Changing a nanobody against Brachyspira acylphosphatase, step by step

The target is acylphosphatase from Brachyspira: MFRVNILLKGRVQGVGFRYYAKQTADAMNIAGKVWNNYDGSVEIEAYIKTKNEIEEFVAKMKKGSPMSSIKEANVVVLASDPPLEESFEIDN

The starting binder is this nanobody, numbered sequentially along its chain: EVQLVESGGGLVQPGGSLRLSCAASGFTISNSWMSWVRQAPGKGLEWIGEIRHSGIKRYNPSLKSLVTISRDNSKNTLYLQMNSLRAEDTATYYCTAALVQSFNSEIGFEYWGQGTTVTVSS

The predicted pose of the binder on its target:
Amino acid sequence: MFRVNILLKGRVQGVGFRYYAKQTADAMNIAGKVWNNYDGSVEIEAYIKTKNEIEEFVAKMKKGSPMSSIKEANVVVLASDPPLEESFEIDN
Amino acid sequence: EVQLVESGGGLVQPGGSLRLSCAASGFTISNSWMSWVRQAPGKGLEWIGEIRHSGIKRYNPSLKSLVTISRDNSKNTLYLQMNSLRAEDTATYYCTAALVQSFNSEIGFEYWGQGTTVTVSS
């Protein structure tokens, strides 16, 4: 189990991105959360079992929602903690 | 070559304090998420906390009142201050580093030190 942090910058708030992230995570059975930061970025914390699933989820986040435009994205992968969440949530 | 070298472990009496150091080389710690993790004898890994490249800190809620994570970017060194030590704090303490990577980079995983042993004994 890996903890994955994804930080997305660009046109990512107010464009359905958080909903897209939740739908994607739910379809992949990925627990975690997504939220808006005050600097206009979107941040994701996800708990993912395998490297292949990490690569797939990151690729889908890079693609983004139809109205989004990602200019910069960063990924951090950490060895497992116990999962904090049983599902993927939008955190306000 | 990325390397993490923990030091400062040893024998300490209950109620005592200890500061662990983690000297990093091959990368700049201010560009990374740095963490402390411990493993008590015969137990699993327990996450202690982290300091992110931004300086934001997060702690295991059960340890929050007992530990403080800090860094000295000029020495490329991570620190763990532990207070009010108890027998259950006896463990090997590991430093870890997770580098901040762009989407276009191949995904890399955490680097681990070899650990430093802390024994809390009356």
């Amino acid at each position: 189990m890996f903890r994955v942090n994804i930080l997305l910058k660009g046109r990512v708030q107010g464009v359905g991105f958080r909903y897209y992230a939740k739908q994607t995570a739910d379809a992949m059975n990925i627990a975690g959360k997504v939220w808006n930061n005050y600097d206009g970025s979107v941040e994701i914390e996800a708990y993912i079992k395998t490297k292949n699933e990490i690569e797939e989820f990151v690729a889908k986040m890079k693609k983004g929602s139809p109205m989004s435009s990602i200019k910069e994205a960063n990924v951090v992968v950490l060895a497992s903690d116990p999962p904090l969440e049983e599902s993927f949530e939008i955190d306000n | 070559e990325v390397q993490l070298v923990e030091s400062g472990g040893g024998l300490v009496q209950p109620g005592g304090s200890l500061r662990l150091s983690c000297a990093a080389s091959g990368f700049t710690i201010s560009n990374s998420w740095m963490s402390w993790v411990r493993q008590a004898p015969g137990k699993g890994l327990e996450w202690i906390g982290e300091i992110r490249h931004s300086g934001i800190k997060r702690y295991n809620p059960s340890l929050k009142s007992l530990v403080t994570i800090s860094r000295d970017n000029s020495k490329n060194t991570l620190y763990l201050q532990m207070n009010s030590l108890r027998a259950e704090d006896t463990a090997t303490y590991y430093c870890t580093a997770a580098l901040v990577q762009s989407f276009n980079s191949e995904i890399g995983f955490e680097y681990w030190g070899q650990g430093t042993t802390v024994t809390v004994s009356s």

Every structure and outcome here is a computed prediction, and none comes from a measurement.

What happens with glutamate in place of Gln101 and aspartate in place of Phe109, both in the binder's CDR3 loop? In the starting design, our baseline, Gln101 makes a backbone hydrogen bond with target Val75, and Phe109 rests against target Phe2, Lys51 and Val77. The pair is predicted to be very damaging. No reliable binding arrangement emerges, perhaps because negative charges suit this largely nonpolar surface poorly.

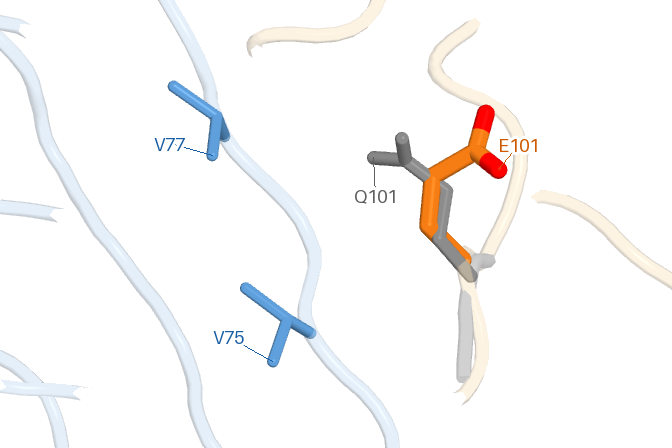
Glutamate (orange) in place of Gln101 (gray), with target Val75 and Val77 in blue. These views use one predicted model apiece and draw its polar contacts as dashes; only those that persist from model to model count as bonds in the text.

What if glutamate in place of Gln101 comes with tryptophan in place of Glu110 instead? Binder Gln101 pairs with target Val75, while Glu110, also in CDR3, touches target Leu78 and Ala79 and hydrogen-bonds to the latter's backbone. The modelled interaction gets much weaker. The binder's placement becomes uncertain, and neither change can be singled out.

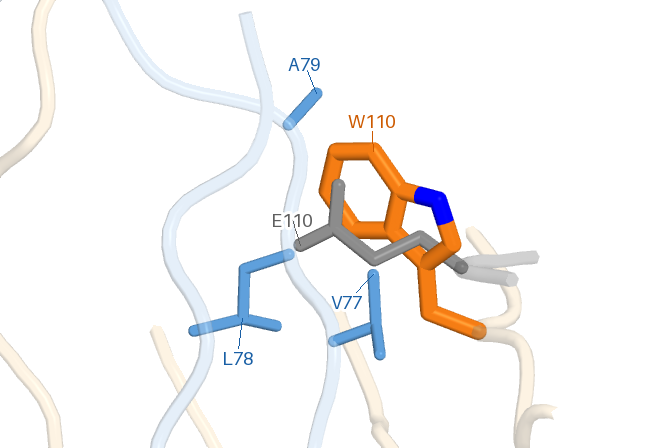
Tryptophan in place of Glu110, beside target Val77, Leu78 and Ala79.

How does histidine in place of Phe109 fare, exchanging the binder ring that meets target Phe2, Lys51 and Val77? It is predicted to be highly damaging. Histidine holds no lasting contact, and binder Phe103 loses target Ile6, Leu8 and Val58. A smaller, more polar ring probably covers the patch around target Phe2 and Val77 poorly.

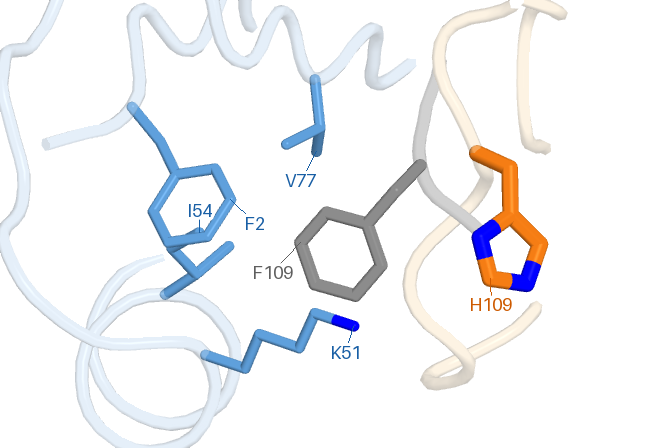
Histidine in place of Phe109, with target Phe2, Lys51, Ile54 and Val77.

Binder Ala98, early in CDR3, lies against target Leu78. What does tyrosine in place of Ala98 do? It leaves the modelled interaction far weaker. No dependable complex is found, and one plausible reading is that there is room here for alanine's methyl group but not for a ring.

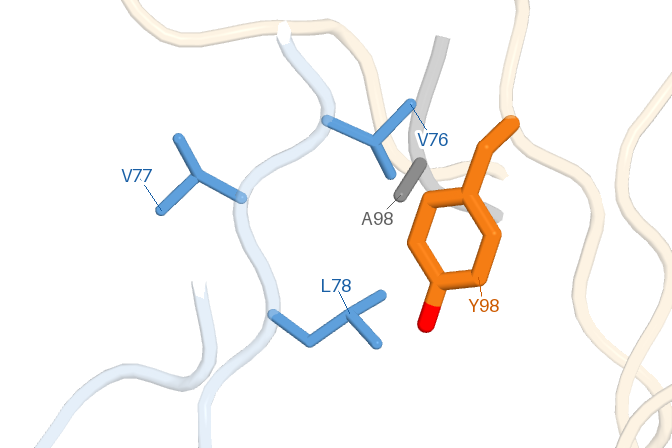
Tyrosine in place of Ala98, near target Val76, Val77 and Leu78.

What comes of isoleucine in place of Glu110, the binder residue that touches target Leu78 and Ala79 and bonds to the Ala79 backbone? The modelled interaction weakens sharply. Isoleucine still touches both residues, but its hydrocarbon side chain cannot make the hydrogen bond, which is the likely cost. Elsewhere, binder Phe103 trades target Ile6, Leu8 and Val58 for a backbone hydrogen bond to Lys62, and binder Ile107 reaches target Val58.

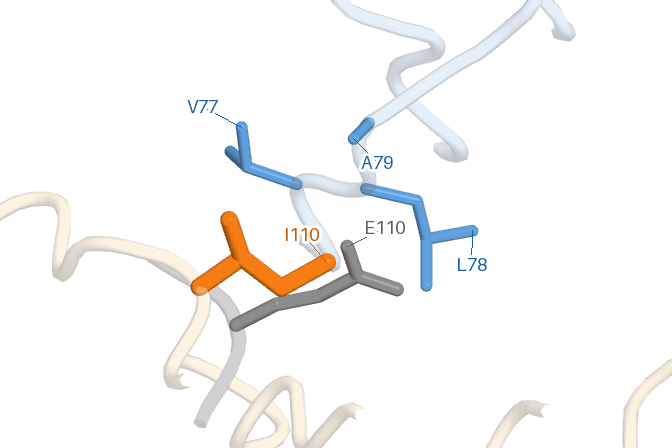
Isoleucine in place of Glu110, with target Val77, Leu78 and Ala79.

What about phenylalanine in place of Trp33, the CDR1 residue covering target Asn5, Val76 and Leu78? The change is predicted to be severely damaging. The binder has no well-defined position, which suggests that the smaller ring cannot span these strand residues as tryptophan does.

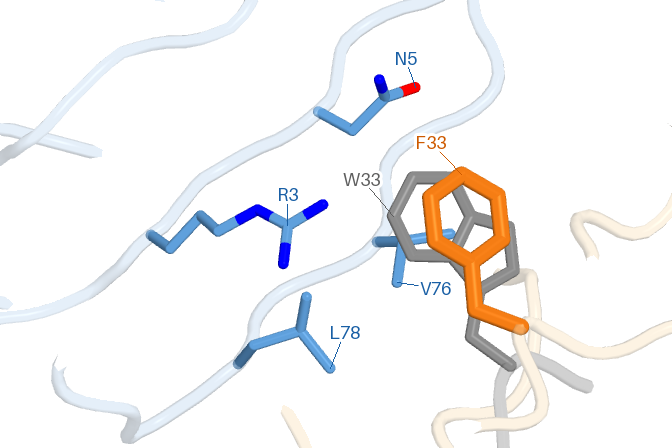
Phenylalanine in place of Trp33, with target Arg3, Asn5, Val76 and Leu78.

In CDR2, binder Arg52 forms a salt bridge with target Glu43 but also sits near the positive charge of target Arg3. How does leucine in place of Arg52 turn out? The modelled interaction gets far weaker, and the binder cannot be placed reliably. Leucine removes both the attraction and the repulsion, and the attraction may matter more.

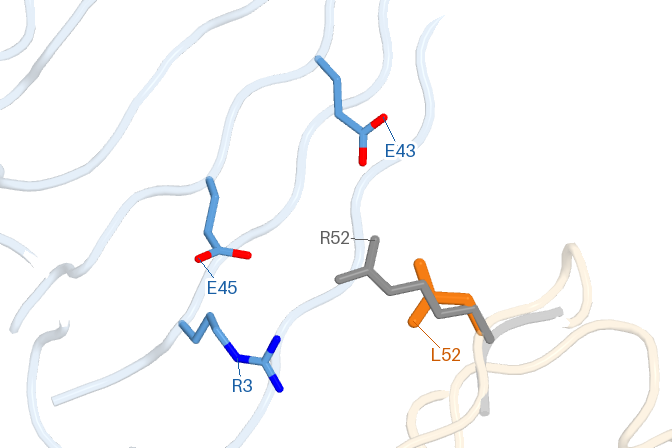
Leucine in place of Arg52, laid onto the baseline's pose, with target Arg3, Glu43 and Glu45.

What follows from histidine in place of Val100 together with tyrosine in place of Phe109? Binder Val100, in CDR3, sits on target Asn74 and Val76, and Phe109 on target Phe2, Lys51 and Val77. This step is predicted to be very damaging, with no trustworthy arrangement to inspect. Both changes add bulk and polarity to nonpolar side chains, and either could be responsible.

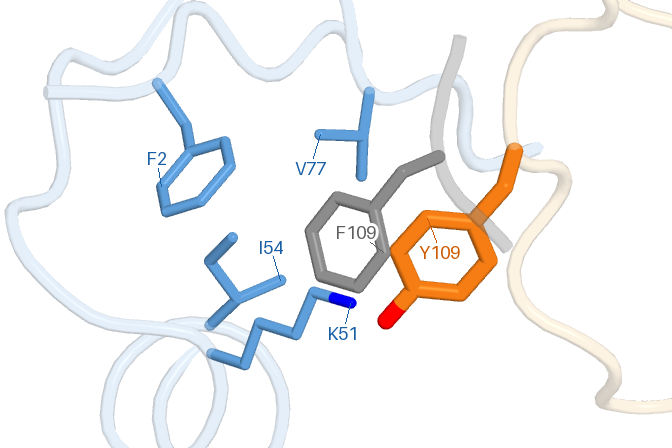
Tyrosine in place of Phe109, with target Phe2, Lys51, Ile54 and Val77.

Binder Phe103, in CDR3, reaches between helix and strands to target Ile6, Leu8, Val58, Met61, Lys62, Ala73 and Val75, while Glu110 meets target Leu78 and Ala79. What do valine in place of Phe103 and isoleucine in place of Glu110 do together? They weaken the modelled interaction greatly. Valine keeps the backbone bond to target Ala73 and adds Asn74, but misses Ile6, Leu8 and Met61, and isoleucine touches only target Leu78. Since that isoleucine is very damaging alone, the step says little about valine.

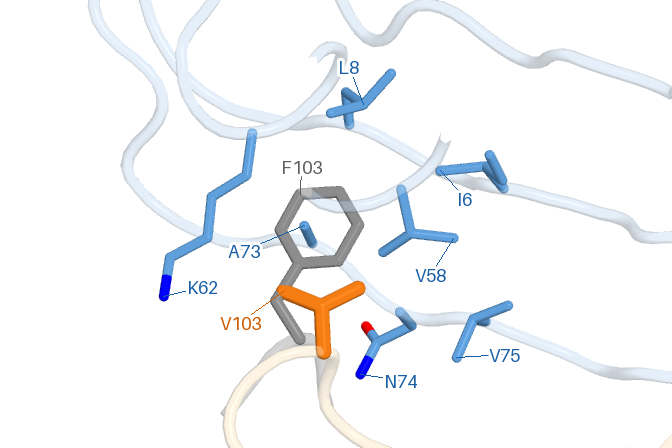
Valine in place of Phe103, with target Ile6, Leu8, Val58, Lys62, Ala73, Asn74 and Val75.

And leucine in place of Arg52 with leucine in place of Phe103? Binder Arg52 bridges to target Glu43, and Phe103 nestles among target residues including Leu8, Val58 and Met61. The combination is predicted to be highly damaging. Leu52 has no persistent partner, Leu103 touches target Lys62 and Ala73 and bonds to both through its backbone, and binder Asn104 loses its hydrogen bond to Lys62. Removing Arg52 is costly by itself and could account for the result.

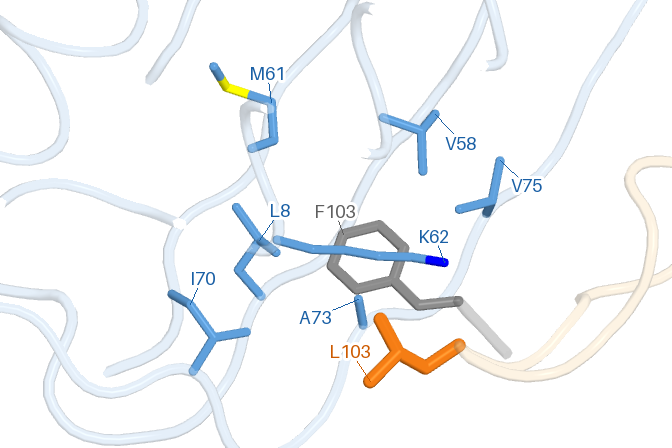
Leucine in place of Phe103, with target Leu8, Val58, Met61, Lys62, Ile70, Ala73 and Val75.

How does the binder respond to leucine in place of Gln101 and aspartate in place of Ile107? Gln101 pairs with the backbone of target Val75, and Ile107, further along CDR3, leans on target Ile54 and Val77. The modelled interaction becomes much weaker. Leu101 keeps the backbone bond, but Asp107 finds no stable contact. Binder Val100 loses target Val76, and Phe103 exchanges target Ile6 and Leu8 for Ile54. A charge facing nonpolar residues is the likelier culprit, though it is not tested alone.

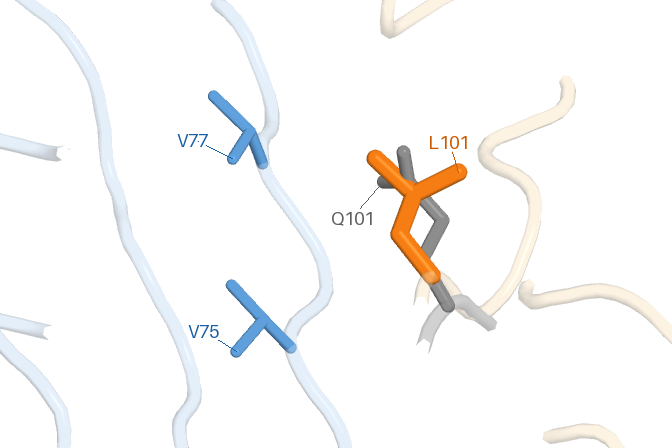
Leucine in place of Gln101, with target Val75 and Val77.

What is the effect of methionine in place of Trp33 and methionine in place of Glu110? Binder Trp33 covers target Asn5, Val76 and Leu78, and Glu110 engages target Leu78 and Ala79. The pair is predicted to be severely damaging, and the complex is poorly defined. Methionine offers neither a broad ring nor a carboxylate, so both changes may contribute.

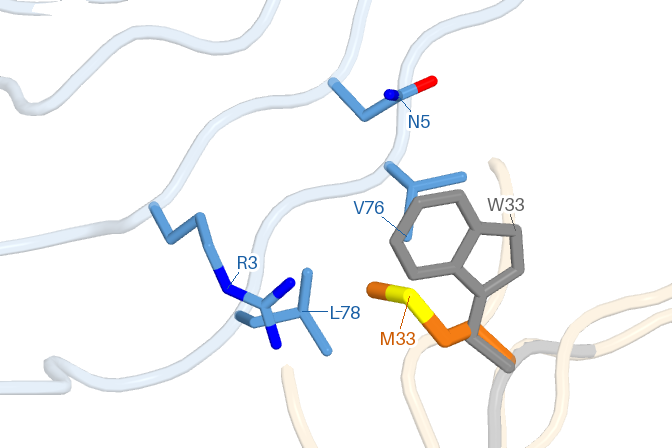
Methionine in place of Trp33, laid onto the baseline's pose, with target Arg3, Asn5, Val76 and Leu78.

Binder Ser102, in CDR3, only grazes target Ala73 and Asn74. What does glycine in place of Ser102 do? The modelled interaction gets stronger, and this design becomes the baseline. Glycine itself just brushes target Lys62, Ala73 and Asn74, but its neighbour Phe103 gains a backbone hydrogen bond to Lys62 and leaves target Ile6, Leu8 and Val58 for Ile70 and Glu72. Glycine allows backbone angles that other residues resist, which may let the loop settle more comfortably.

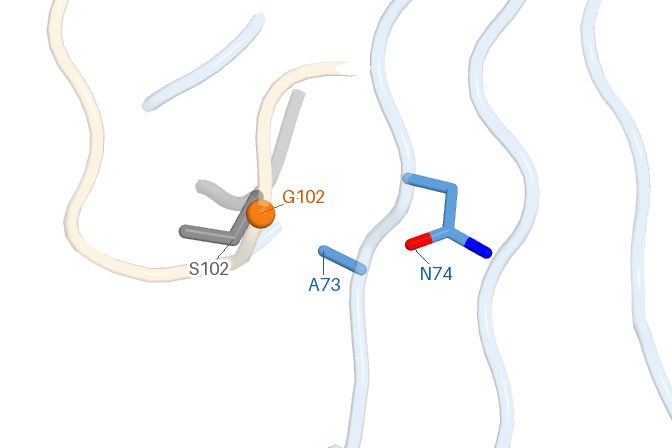
Glycine in place of Ser102, with target Ala73 and Asn74.

In this baseline, binder Phe109 contacts target Phe2, Lys51, Ile54 and Val77. How does threonine in place of Phe109 compare? It is predicted to be damaging and is not kept. Threonine reaches only target Phe2, while binder Ile107 swaps target Ile54 for Val75 and Glu110 regains its side contact with target Ala79. A short, partly polar side chain probably leaves too much of the patch uncovered.

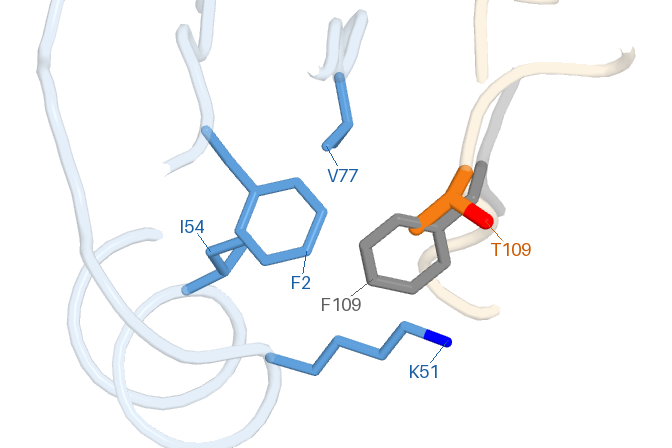
Threonine in place of Phe109, with target Phe2, Lys51, Ile54 and Val77.

What about proline in place of Leu99 with leucine in place of Phe103? Binder Leu99, in CDR3, lightly touches target Val75 and Val76, and Phe103 now lies against target Lys62, Ile70, Glu72 and Ala73. The pair is predicted to be advantageous, and both changes join Gly102 in the baseline. Leu103 touches only target Lys62 and Ala73 but keeps its backbone bonds to both. The backbones of binder Gly102 and Ser105 also bond to Lys62, while Ile107 loses target Ile54. Proline may steady the loop, though this step cannot divide the credit.

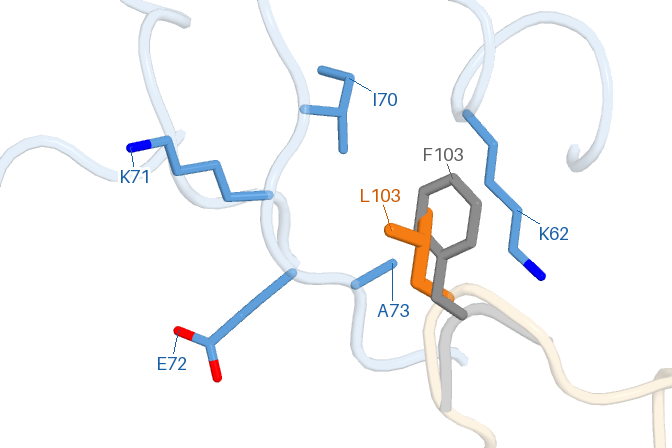
Leucine in place of Phe103, with target Lys62, Ile70, Lys71, Glu72 and Ala73.

Binder Glu110 still rests on target Leu78 and bonds to the backbone of Ala79. What happens with lysine in place of Glu110? The modelled interaction gets far weaker, so glutamate stays. Lysine touches both target residues without making the hydrogen bond, and binder Phe109 loses target Ile54. As with isoleucine, contact alone seems a poor substitute for a group that can accept a bond from the backbone.

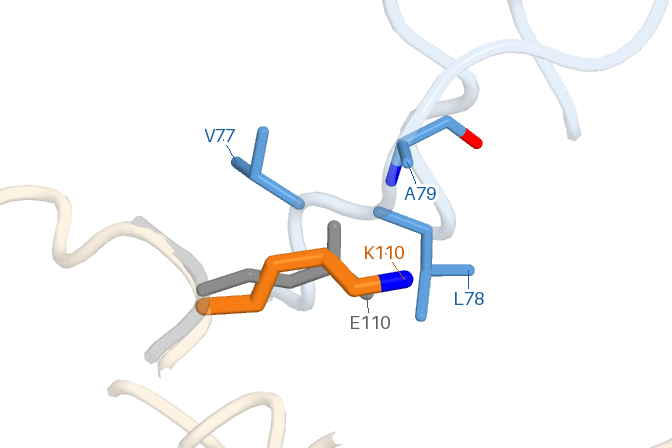
Lysine in place of Glu110, with target Val77, Leu78 and Ala79.

How do serine in place of Gln101 and methionine in place of Phe109 fare? Binder Gln101 both touches target Val75 and pairs with its backbone, and Phe109 covers target Phe2, Lys51, Ile54 and Val77. The modelled interaction strengthens, and the baseline takes on both changes. Serine preserves the backbone bond, and methionine retains target Phe2, Lys51 and Val77. Binder Arg52 regains its salt bridge with target Glu43 and Ile107 picks up target Ile54 and Glu55, although Ser105 loses its bond to target Lys62. A long, flexible, nonpolar side chain plausibly suits position 109, but neither change is isolated.

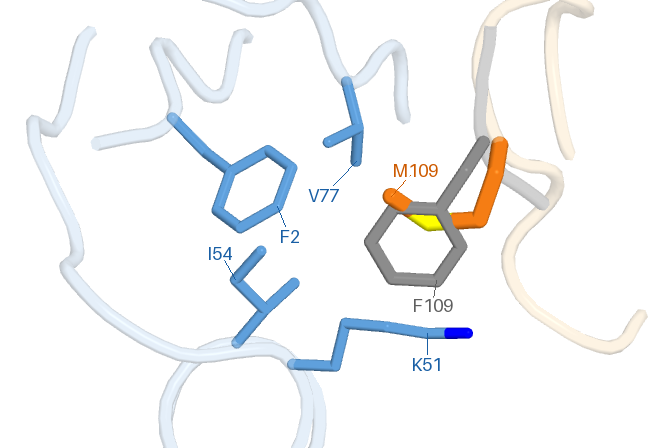
Methionine in place of Phe109, with target Phe2, Lys51, Ile54 and Val77.

Binder Pro99 makes only glancing contact with target Val75 and Val76. What does leucine in place of Pro99, restoring the starting residue, do? It is predicted to be damaging, and proline stays. Leucine skims only target Val75. Such faint contacts hardly explain the difference, so proline's benefit, isolated here, probably comes from restricting the shape of the loop.

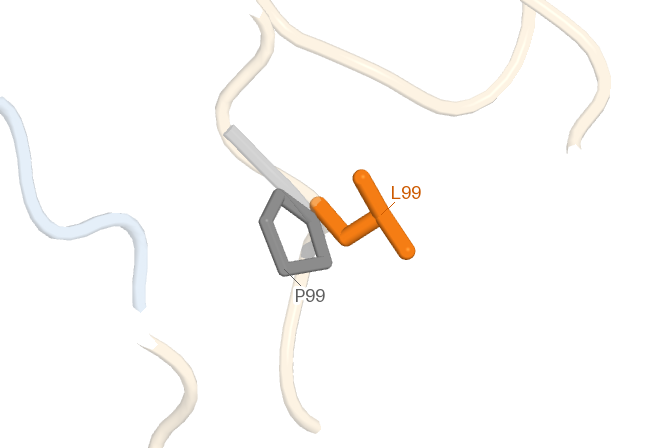
Leucine in place of Pro99, with no target residue near enough to be drawn.

The best design overall carries Pro99, Ser101, Gly102, Leu103 and Met109. Its interface is confidently modelled, and its predicted interaction is far stronger than that of the start. Its sequence is: EVQLVESGGGLVQPGGSLRLSCAASGFTISNSWMSWVRQAPGKGLEWIGEIRHSGIKRYNPSLKSLVTISRDNSKNTLYLQMNSLRAEDTATYYCTAAPVSGLNSEIGMEYWGQGTTVTVSS

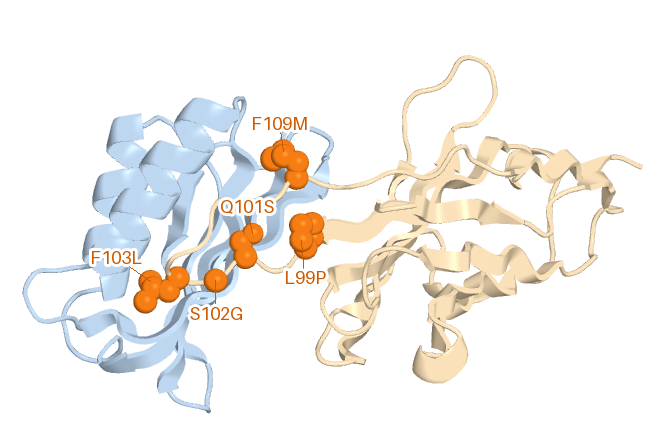
The whole final complex, with the target in pale blue, the binder in pale orange and the side chains that differ from the start as orange spheres.

For this target, the predictions favor a CDR3 that runs along the strand, with binder positions 101 and 103 pairing backbone to backbone with target Val75 and Ala73, and positions 102 and 103 offering backbone hydrogen bonds to target Lys62. Proline at 99 and glycine at 102 each help, apparently through loop shape. Serine at 101 and leucine at 103 fit this arrangement, though neither is tested alone.

Around that backbone, the predictions favor nonpolar cover from the binder: broad Trp33 over target Asn5, Val76 and Leu78, small Ala98 against target Leu78, Val100 on target Asn74 and Val76, Ile107 against the helix around target Ile54, and methionine or phenylalanine at 109 by target Phe2 and Val77. They also favor keeping binder Glu110 for the backbone of target Ala79 and Arg52 for target Glu43. Binder Glu50, never changed, bridges to target Arg3. The changes to avoid are a smaller residue at 33, a bulky one at 98, polar residues at 109 and probably 107, and the loss of Arg52 or Glu110.